# Shaping a minibinder against corrinoid adenosyltransferase

The target is corrinoid adenosyltransferase from Cytomitobacter.

Target sequence: MNCPYITKTGDKGKTSIMNKRVYKNSDLIQFLGGLDEINSYIGLIVNYAPDNLKKTLMSIQNQLLNIGGFISGGSIEINDKYHSWVEAESNEFFKALENANNFVLPGGSILSSHLHIARCVIRRVEILFWKLDEDTRCDHIAKYMNRLSDLFFVLSRLHGESKECLWQIGEIDYDIK

Starting binder sequence: SSEEEDRAEAARLDAELDSIERQIAEVEAKLAAGGYGEREVKQLKRRHGKLGVMWWLAAVAFDAVMQRLN

Predicted starting complex, target first:
Amino acid sequence: MNCPYITKTGDKGKTSIMNKRVYKNSDLIQFLGGLDEINSYIGLIVNYAPDNLKKTLMSIQNQLLNIGGFISGGSIEINDKYHSWVEAESNEFFKALENANNFVLPGGSILSSHLHIARCVIRRVEILFWKLDEDTRCDHIAKYMNRLSDLFFVLSRLHGESKECLWQIGEIDYDIK
Amino acid sequence: SSEEEDRAEAARLDAELDSIERQIAEVEAKLAAGGYGEREVKQLKRRHGKLGVMWWLAAVAFDAVMQRLN
């Protein structure tokens, strides 16, 4: 696999002139930018998180750095333990989730609202992942991204608590009571 | 001007990427040449991984600036 962080168009000395540093695989850069966005946003969310959630979130940040480094060609091992870790976290948090079948308006707390947004960002970045060339895609990362959005769904619902509001299907004027 | 600031930032990031890529090439050459002990190879691979992350973040920043410059 060619090193993704070395441009081929500027081969007269990788950085010969600024106009020649063009990344032909723009899908790769978009995905890497998406990973950076998820990681940065989780850093914001950490400021609202209780200690046990903080550890989970910071573990994910560290995993995202490993994944982005691997995709960029760095010598970092990525394996099935990544998605398995996320699955285990999801299962543990899910045990405390009540009313998982309710269809809710995203929200309930500042923390829950941010977690809902993070879930959406993760899903958008997962779409960017599937735009990568088949040779660049890694099955371990595909599973990780999929499980990560499931984890954030659980976290967002769990931290909405009793303040979640149900969807009032078909109503235009929402009845707040 | 905003365009002048972006051109300066792009030049800075281009130089940063050059430096990172040179360091990557140096580590890769050492790994390919062999002759290092197990601990030294582990340290070289750890450095290679870190350089990959550094490249990633610089590359994303560079792409963003270049998109502003069209």

Every structure and outcome here is a computed prediction, with no affinity measurement behind it.

## The target's glycine-rich turn

Trial 1 makes the swap G52F in the binder's helix 2, which is expected to enhance affinity. Glycine, having no side chain, only grazes the target's G69, S72 and G74, whereas phenylalanine packs against S72, G73 and G74. Nearby, the binder's L57 gains a contact with target D36. Glycine-rich stretches leave their backbone exposed, and a flat ring probably covers that surface well. Phenylalanine also suits a helix better than glycine does. G52F is carried forward, and this variant becomes the best design so far.

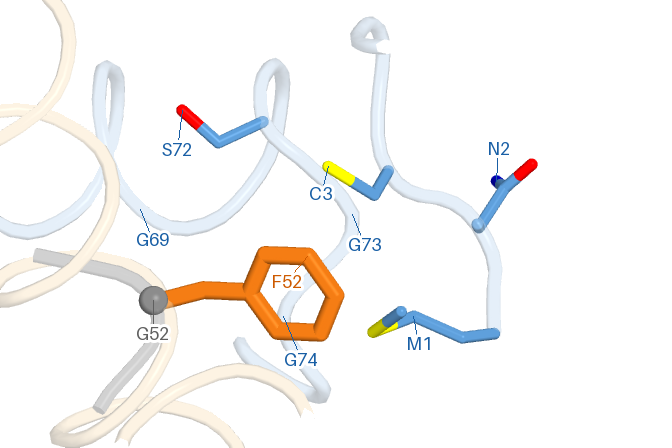
G52F beside the target's G69, S72, G73 and G74, with the old side chain in gray, the new one in orange and target residues in blue. Only one of the repeated predictions is pictured each time, with dashes for its possible hydrogen bonds; the text goes by what most predictions agree on, which may be fewer bonds.

## The outer surface and the R21 patch

Trial 2 combines R7E in binder helix 1 with R46E in helix 2, and predicted affinity stays about the same. Neither position holds a steady contact with the target, whether arginine or glutamate occupies it, which may be why reversing both charges matters so little. The binder's F62 loses its packing on target Y23 at no evident cost. The pair is not kept.

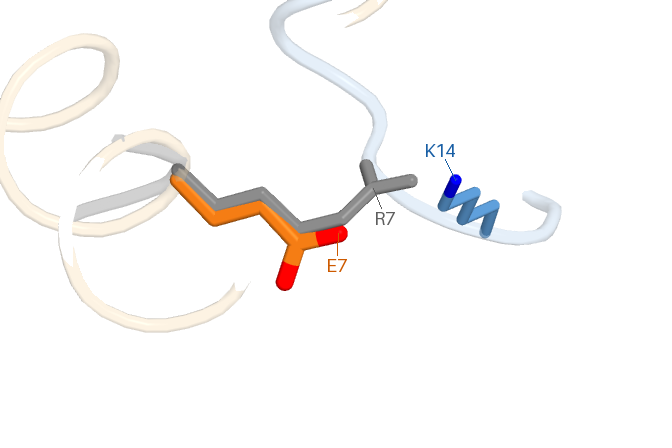
R7E, shown with the target's K14.

In trial 3, D14N in binder helix 1 and N70S at the binder's C-terminus are expected to leave affinity essentially unchanged. D14 makes a salt bridge and a backbone hydrogen bond with target R21. The neutral asparagine gives up the salt bridge but still hydrogen-bonds to that arginine, so a charge at position 14 seems dispensable. Position 70 has no lasting contact in either form, and the binder's D63 slips off target Y23. Neither swap is retained.

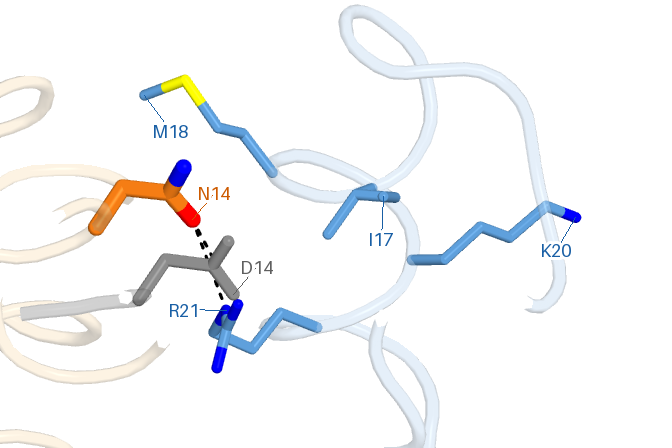
D14N near the target's I17, M18, K20 and R21.

Trial 4 pairs L17F in binder helix 1 with L69S at the end of helix 2, a combination expected to reduce affinity. L17 lies against target R21, but the larger phenylalanine packs on M18 instead. The binder shifts its pose, its D14 and D18 lose their salt bridges to R21, and D14 loses its backbone hydrogen bond as well. Position 69 has no steady target contact before or after. The ring may be displacing the whole patch, although the swaps are not tested separately and serine could also weaken the helix end. Both are discarded.

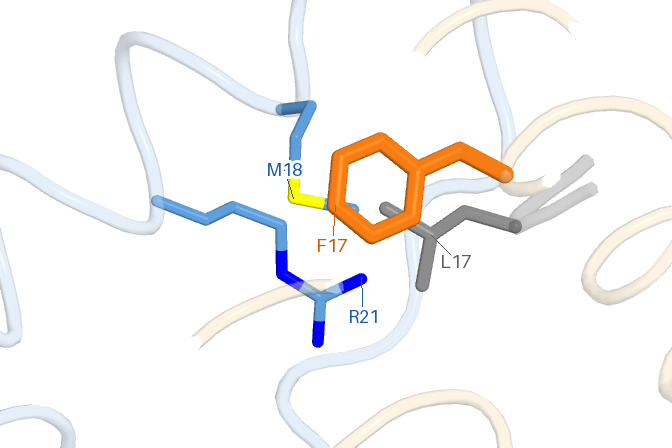
L17F with the target's M18 and R21.

Trial 5 takes R7E alone, with no appreciable change in expected affinity. This helix 1 position again finds no steady partner on the target. The pose moves and the binder's F62 leaves target Y23, so a shifted pose need not be a poorer one. The best design so far stays as it is.

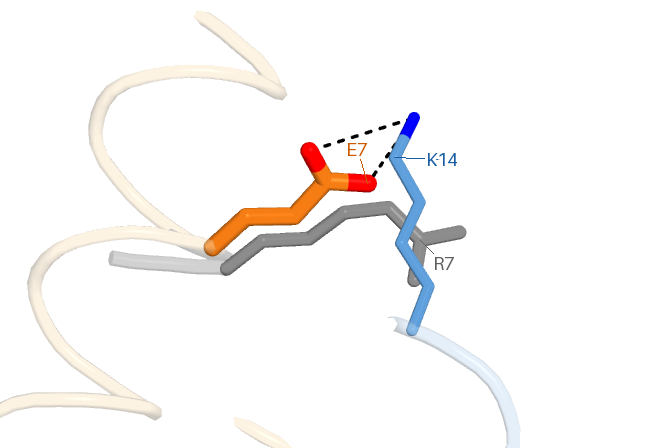
The single swap R7E and the target's K14.

R46E alone, in trial 6, is likewise predicted to be about neutral. This helix 2 residue makes no steady target contact with either charge, and the binder's F62 once more loses target Y23. The two single swaps suggest that trial 2 is not hiding a gain cancelled by a loss. R46E is set aside.

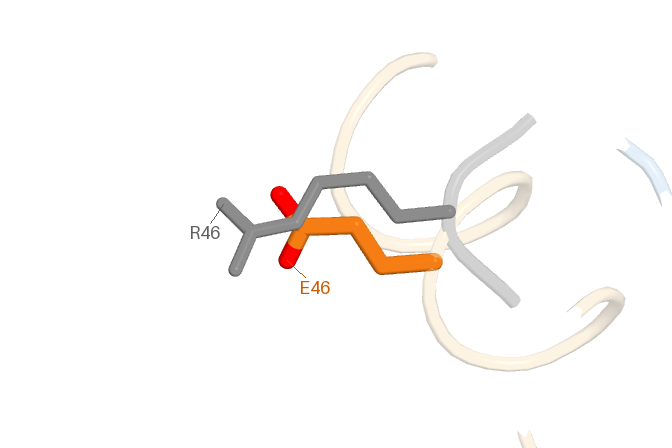
R46E, with no target residue close enough to be drawn.

## Along the face of helix 2

Trial 7 introduces G49E in binder helix 2 and is expected to reduce affinity. Glycine only brushes the target loop formed by G74, S75 and I76. Glutamate packs against those residues and hydrogen-bonds to S75, including its backbone. Its neighbors on the binder lose out, however: K45 no longer packs on S75, and H48 loses both its packing on G74 and its hydrogen bond to the S75 backbone. The new side chain apparently competes for a loop that is already well held, so new contacts must be weighed against those they displace. G49 stays.

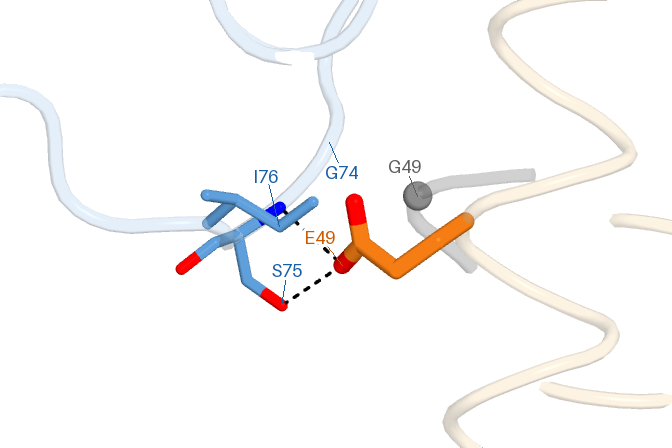
G49E at the target's G74, S75 and I76.

For trial 8, I24K in binder helix 1 and A59W in helix 2 are together expected to reduce affinity greatly. I24 packs on target M1, a contact that lysine does not maintain. A59 lightly touches target Y23 and I29, while tryptophan reaches Y5, R21 and I29, and the binder's F62 and D63 both come off Y23. The bulky ring may crowd a close-fitting spot, and lysine may disturb hydrophobic packing at position 24. This trial cannot divide the blame, and both swaps are dropped.

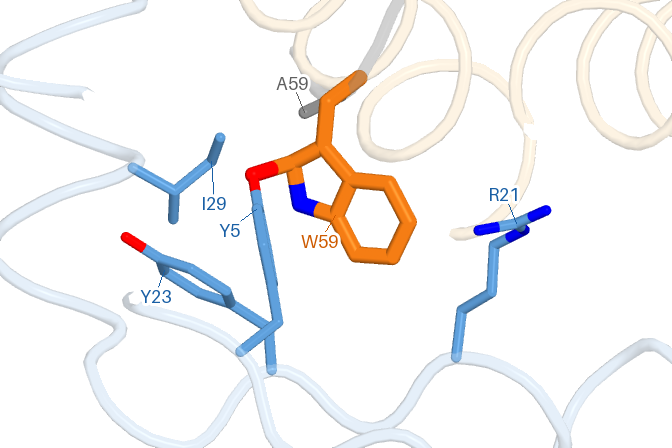
A59W among the target's Y5, R21, Y23 and I29.

Trial 9 tests L57F in binder helix 2, and the expected affinity hardly moves. Leucine packs on target D36, whereas phenylalanine packs on L65. A hydrophobic partner would seem the better match, but the exchange brings no clear gain, and the contacts do not show why. Leucine remains.

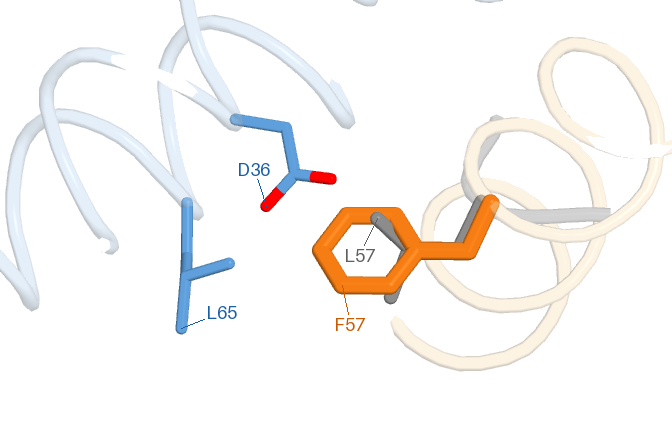
L57F with the target's D36 and L65.

## The rim of the interface

Trial 10 makes the swap I24M in binder helix 1, which is expected to reduce affinity. Isoleucine's packing on target M1 disappears, and methionine finds no steady replacement. Lysine loses the same contact in trial 8, so the compact, branched shape of isoleucine may matter here, either against the target or between the binder's own helices. Hydrophobic character alone seems insufficient. I24 is retained.

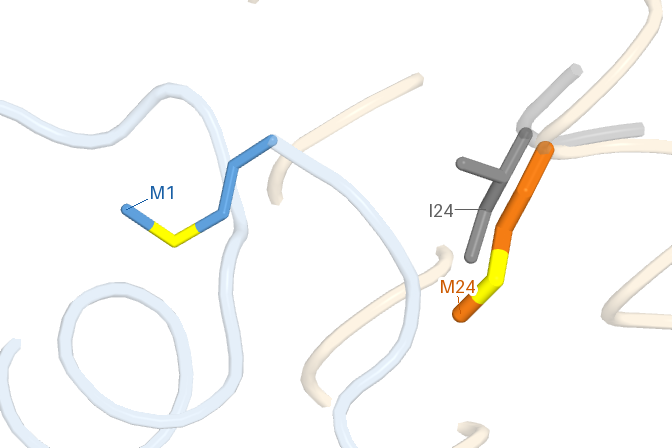
I24M next to the target's M1.

In trial 11, D63E, late in binder helix 2, is also expected to reduce affinity. Aspartate packs on target Y23 and I29. Glutamate keeps only I29, and the binder's F62 loses Y23 too. Each of these losses occurs in neutral trials, so neither explains the result by itself. The charge is the same, which points tentatively to the extra length of glutamate. The swap is rejected.

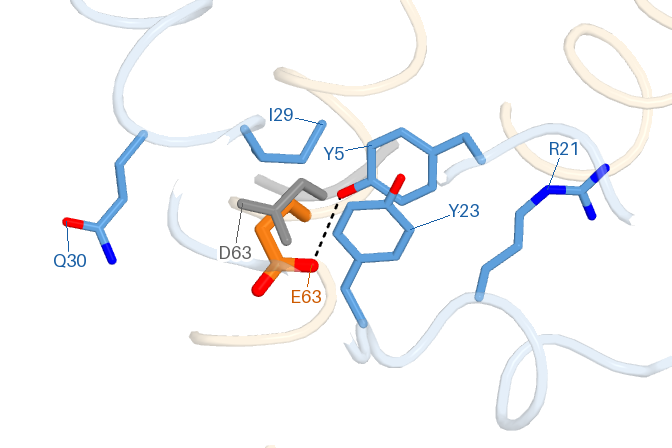
D63E near the target's Y5, R21, Y23, I29 and Q30.

Trial 12 places M66Q near the end of binder helix 2, leaving predicted affinity about level. Methionine rests on target I17, while the polar glutamine makes no steady contact, and the binder's D63 loses target Y23. This peripheral packing appears to contribute little. The swap is not adopted.

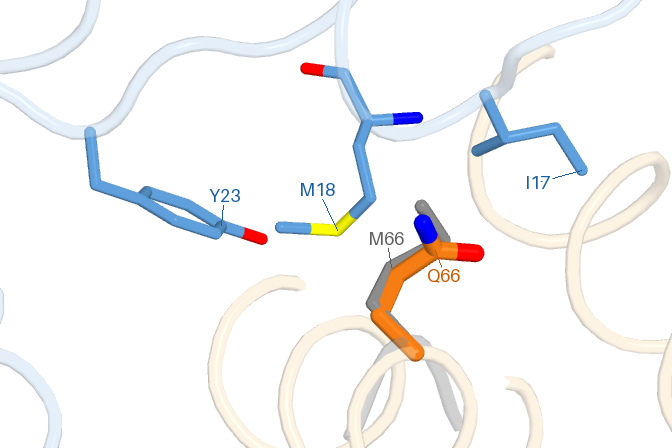
M66Q with the target's I17, M18 and Y23.

M66L, in trial 13, is expected to make little difference either. Leucine keeps the position hydrophobic, yet gives up target I17 and only skims M18. With methionine, glutamine and leucine faring alike, binder position 66 looks tolerant. The best design so far keeps M66.

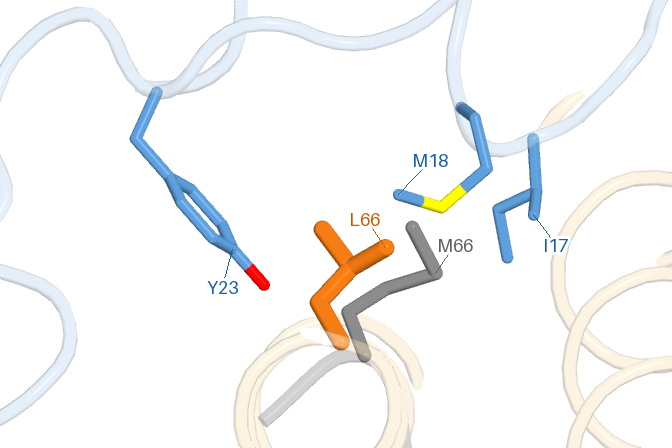
M66L with the target's I17, M18 and Y23.

Trial 14 joins E21L in binder helix 1 to G49K in helix 2, and the pair is expected to reduce affinity sharply. Beforehand, E21 packs on target M1 and forms a salt bridge with R21, while G49 sits lightly against G74, S75 and I76. Afterwards the binder cannot be placed with confidence, so no new contacts can be described. Leucine cannot form the salt bridge, and lysine may crowd the loop as glutamate seems to in trial 7. Either or both could be responsible, and neither is kept.

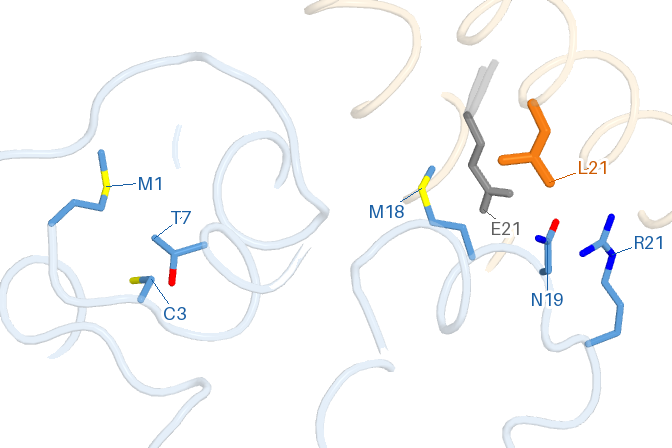
E21L with the target's M1, M18, N19 and R21.

Trial 15 combines A10W in binder helix 1 with D63E in helix 2 and is expected to reduce affinity. Tryptophan turns alanine's slight touch on target I17 into real packing, while the binder's D14 loses its backbone hydrogen bond to target R21. This time E63 retains both target Y23 and I29, further reason to doubt that losing Y23 explains trial 11. Since D63E is unfavorable alone, it could account for the decline. A10W does not rescue it, and its own effect is unknown. Both are left behind.

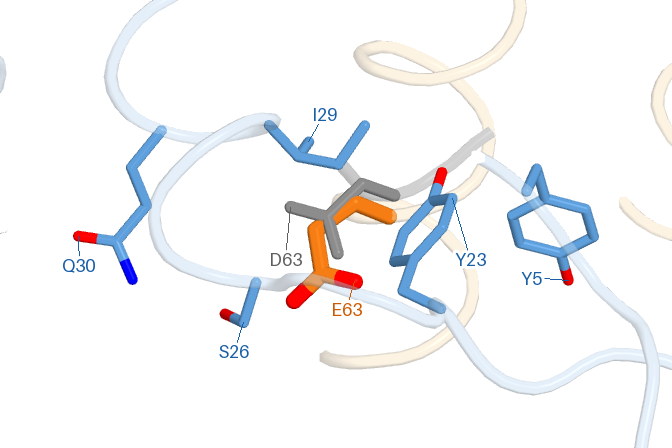
D63E near the target's Y5, Y23, S26, I29 and Q30.

## The surface around the target's D36 and L65

Trial 16 puts E28S in binder helix 1 together with L57F in helix 2, for roughly unchanged expected affinity. Serine loses the packing that glutamate makes on target M1. Phenylalanine now contacts both target D36 and L65, where leucine contacts only D36, and the binder's D63 leaves target Y23. Because L57F alone is about neutral, E28 probably adds little, and not every contact with M1 seems to matter. Neither swap goes forward.

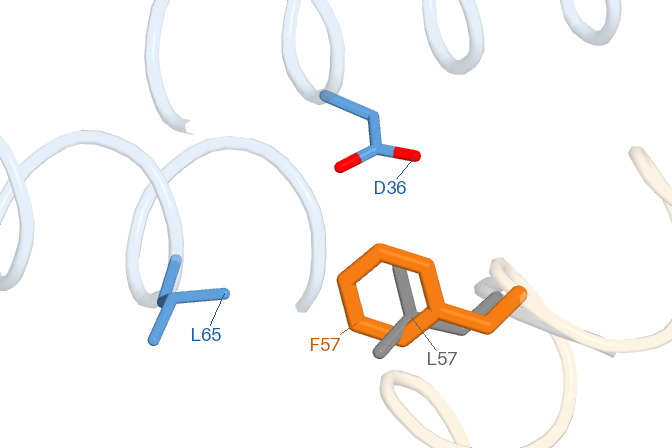
L57F alongside the target's D36 and L65.

Trial 17 pairs R7E in binder helix 1 with W56F in helix 2, and is expected to enhance affinity. Position 7 still has no steady target contact. W56 packs on target L32, L35, D36, L65 and G68 and hydrogen-bonds to the L32 backbone. The smaller phenylalanine keeps L32, L65 and G68 and gives up the rest. Around it, the binder's F52 gains packing on target G69, and its L57 moves from target D36 to L65.

R7E alone is neutral in trial 5, so W56F is the likely source of the gain, though it is never tested by itself. A smaller ring may let helix 2 settle more snugly against this largely nonpolar surface, outweighing the lost hydrogen bond. Both swaps are carried forward.

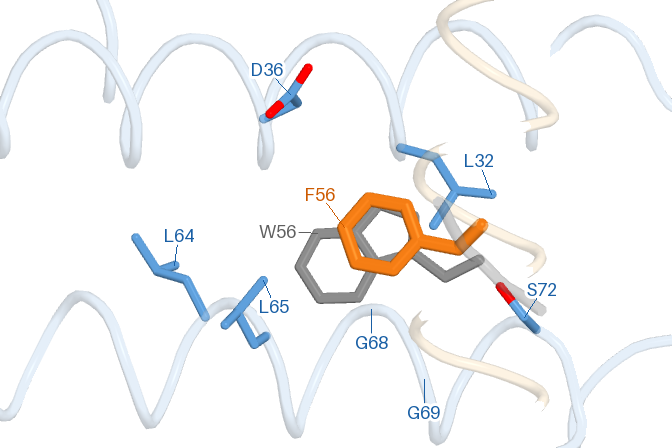
W56F among the target's L32, D36, L65, G68 and G69.

## What this target wants from a binder

The best design overall comes from trial 17. It carries R7E, G52F and W56F, has a confidently modelled interface, and is expected to bind far more strongly than the starting design.

Final binder sequence: SSEEEDEAEAARLDAELDSIERQIAEVEAKLAAGGYGEREVKQLKRRHGKLFVMWFLAAVAFDAVMQRLN

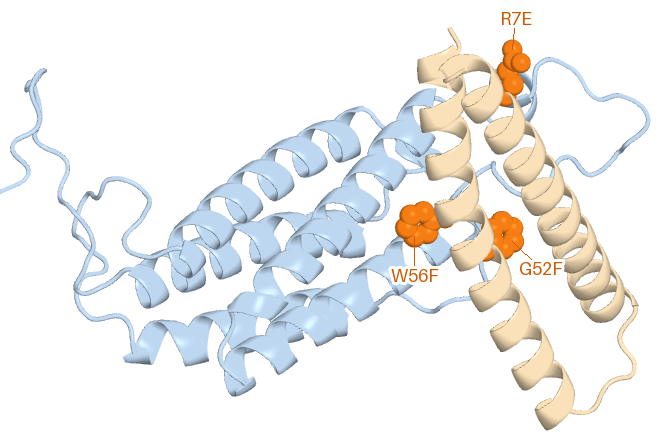
The final complex, with the target in pale blue, the binder in pale orange and the side chains that differ from the start as orange spheres.

The predictions favor an interface carried by binder helix 2, with a hydrophobic center. They prefer phenylalanine to glycine at 52, covering the target's G69 and S72 to G74, and apparently to tryptophan at 56, against L32, L65 and G68. The binder's V53 and L57 add packing on target L65, V60 on L32 and G33, and W55 on I6, Y23 and S72. Of these supporting positions only 57 is varied, and it accepts leucine or phenylalanine.

At one end of this face, the binder's K45 packs on target S75 and H48 hydrogen-bonds to it, an arrangement that seems best served by glycine at 49. At the other, the binder's A59, F62 and D63 gather around target Y23, with aspartate favored over glutamate at 63. In helix 1, isoleucine is the preferred residue of those tried at 24. Binder positions 7, 14, 28, 46, 66 and 70 appear to tolerate the changes tried.

The predictions argue against long charged side chains at 49. They also counsel caution with bulky rings at 17 and 59 and with removing the acid at 21, although those swaps appear only in pairs. On this target, a side chain that fits without displacing its neighbors tends to fare better than one that simply touches more.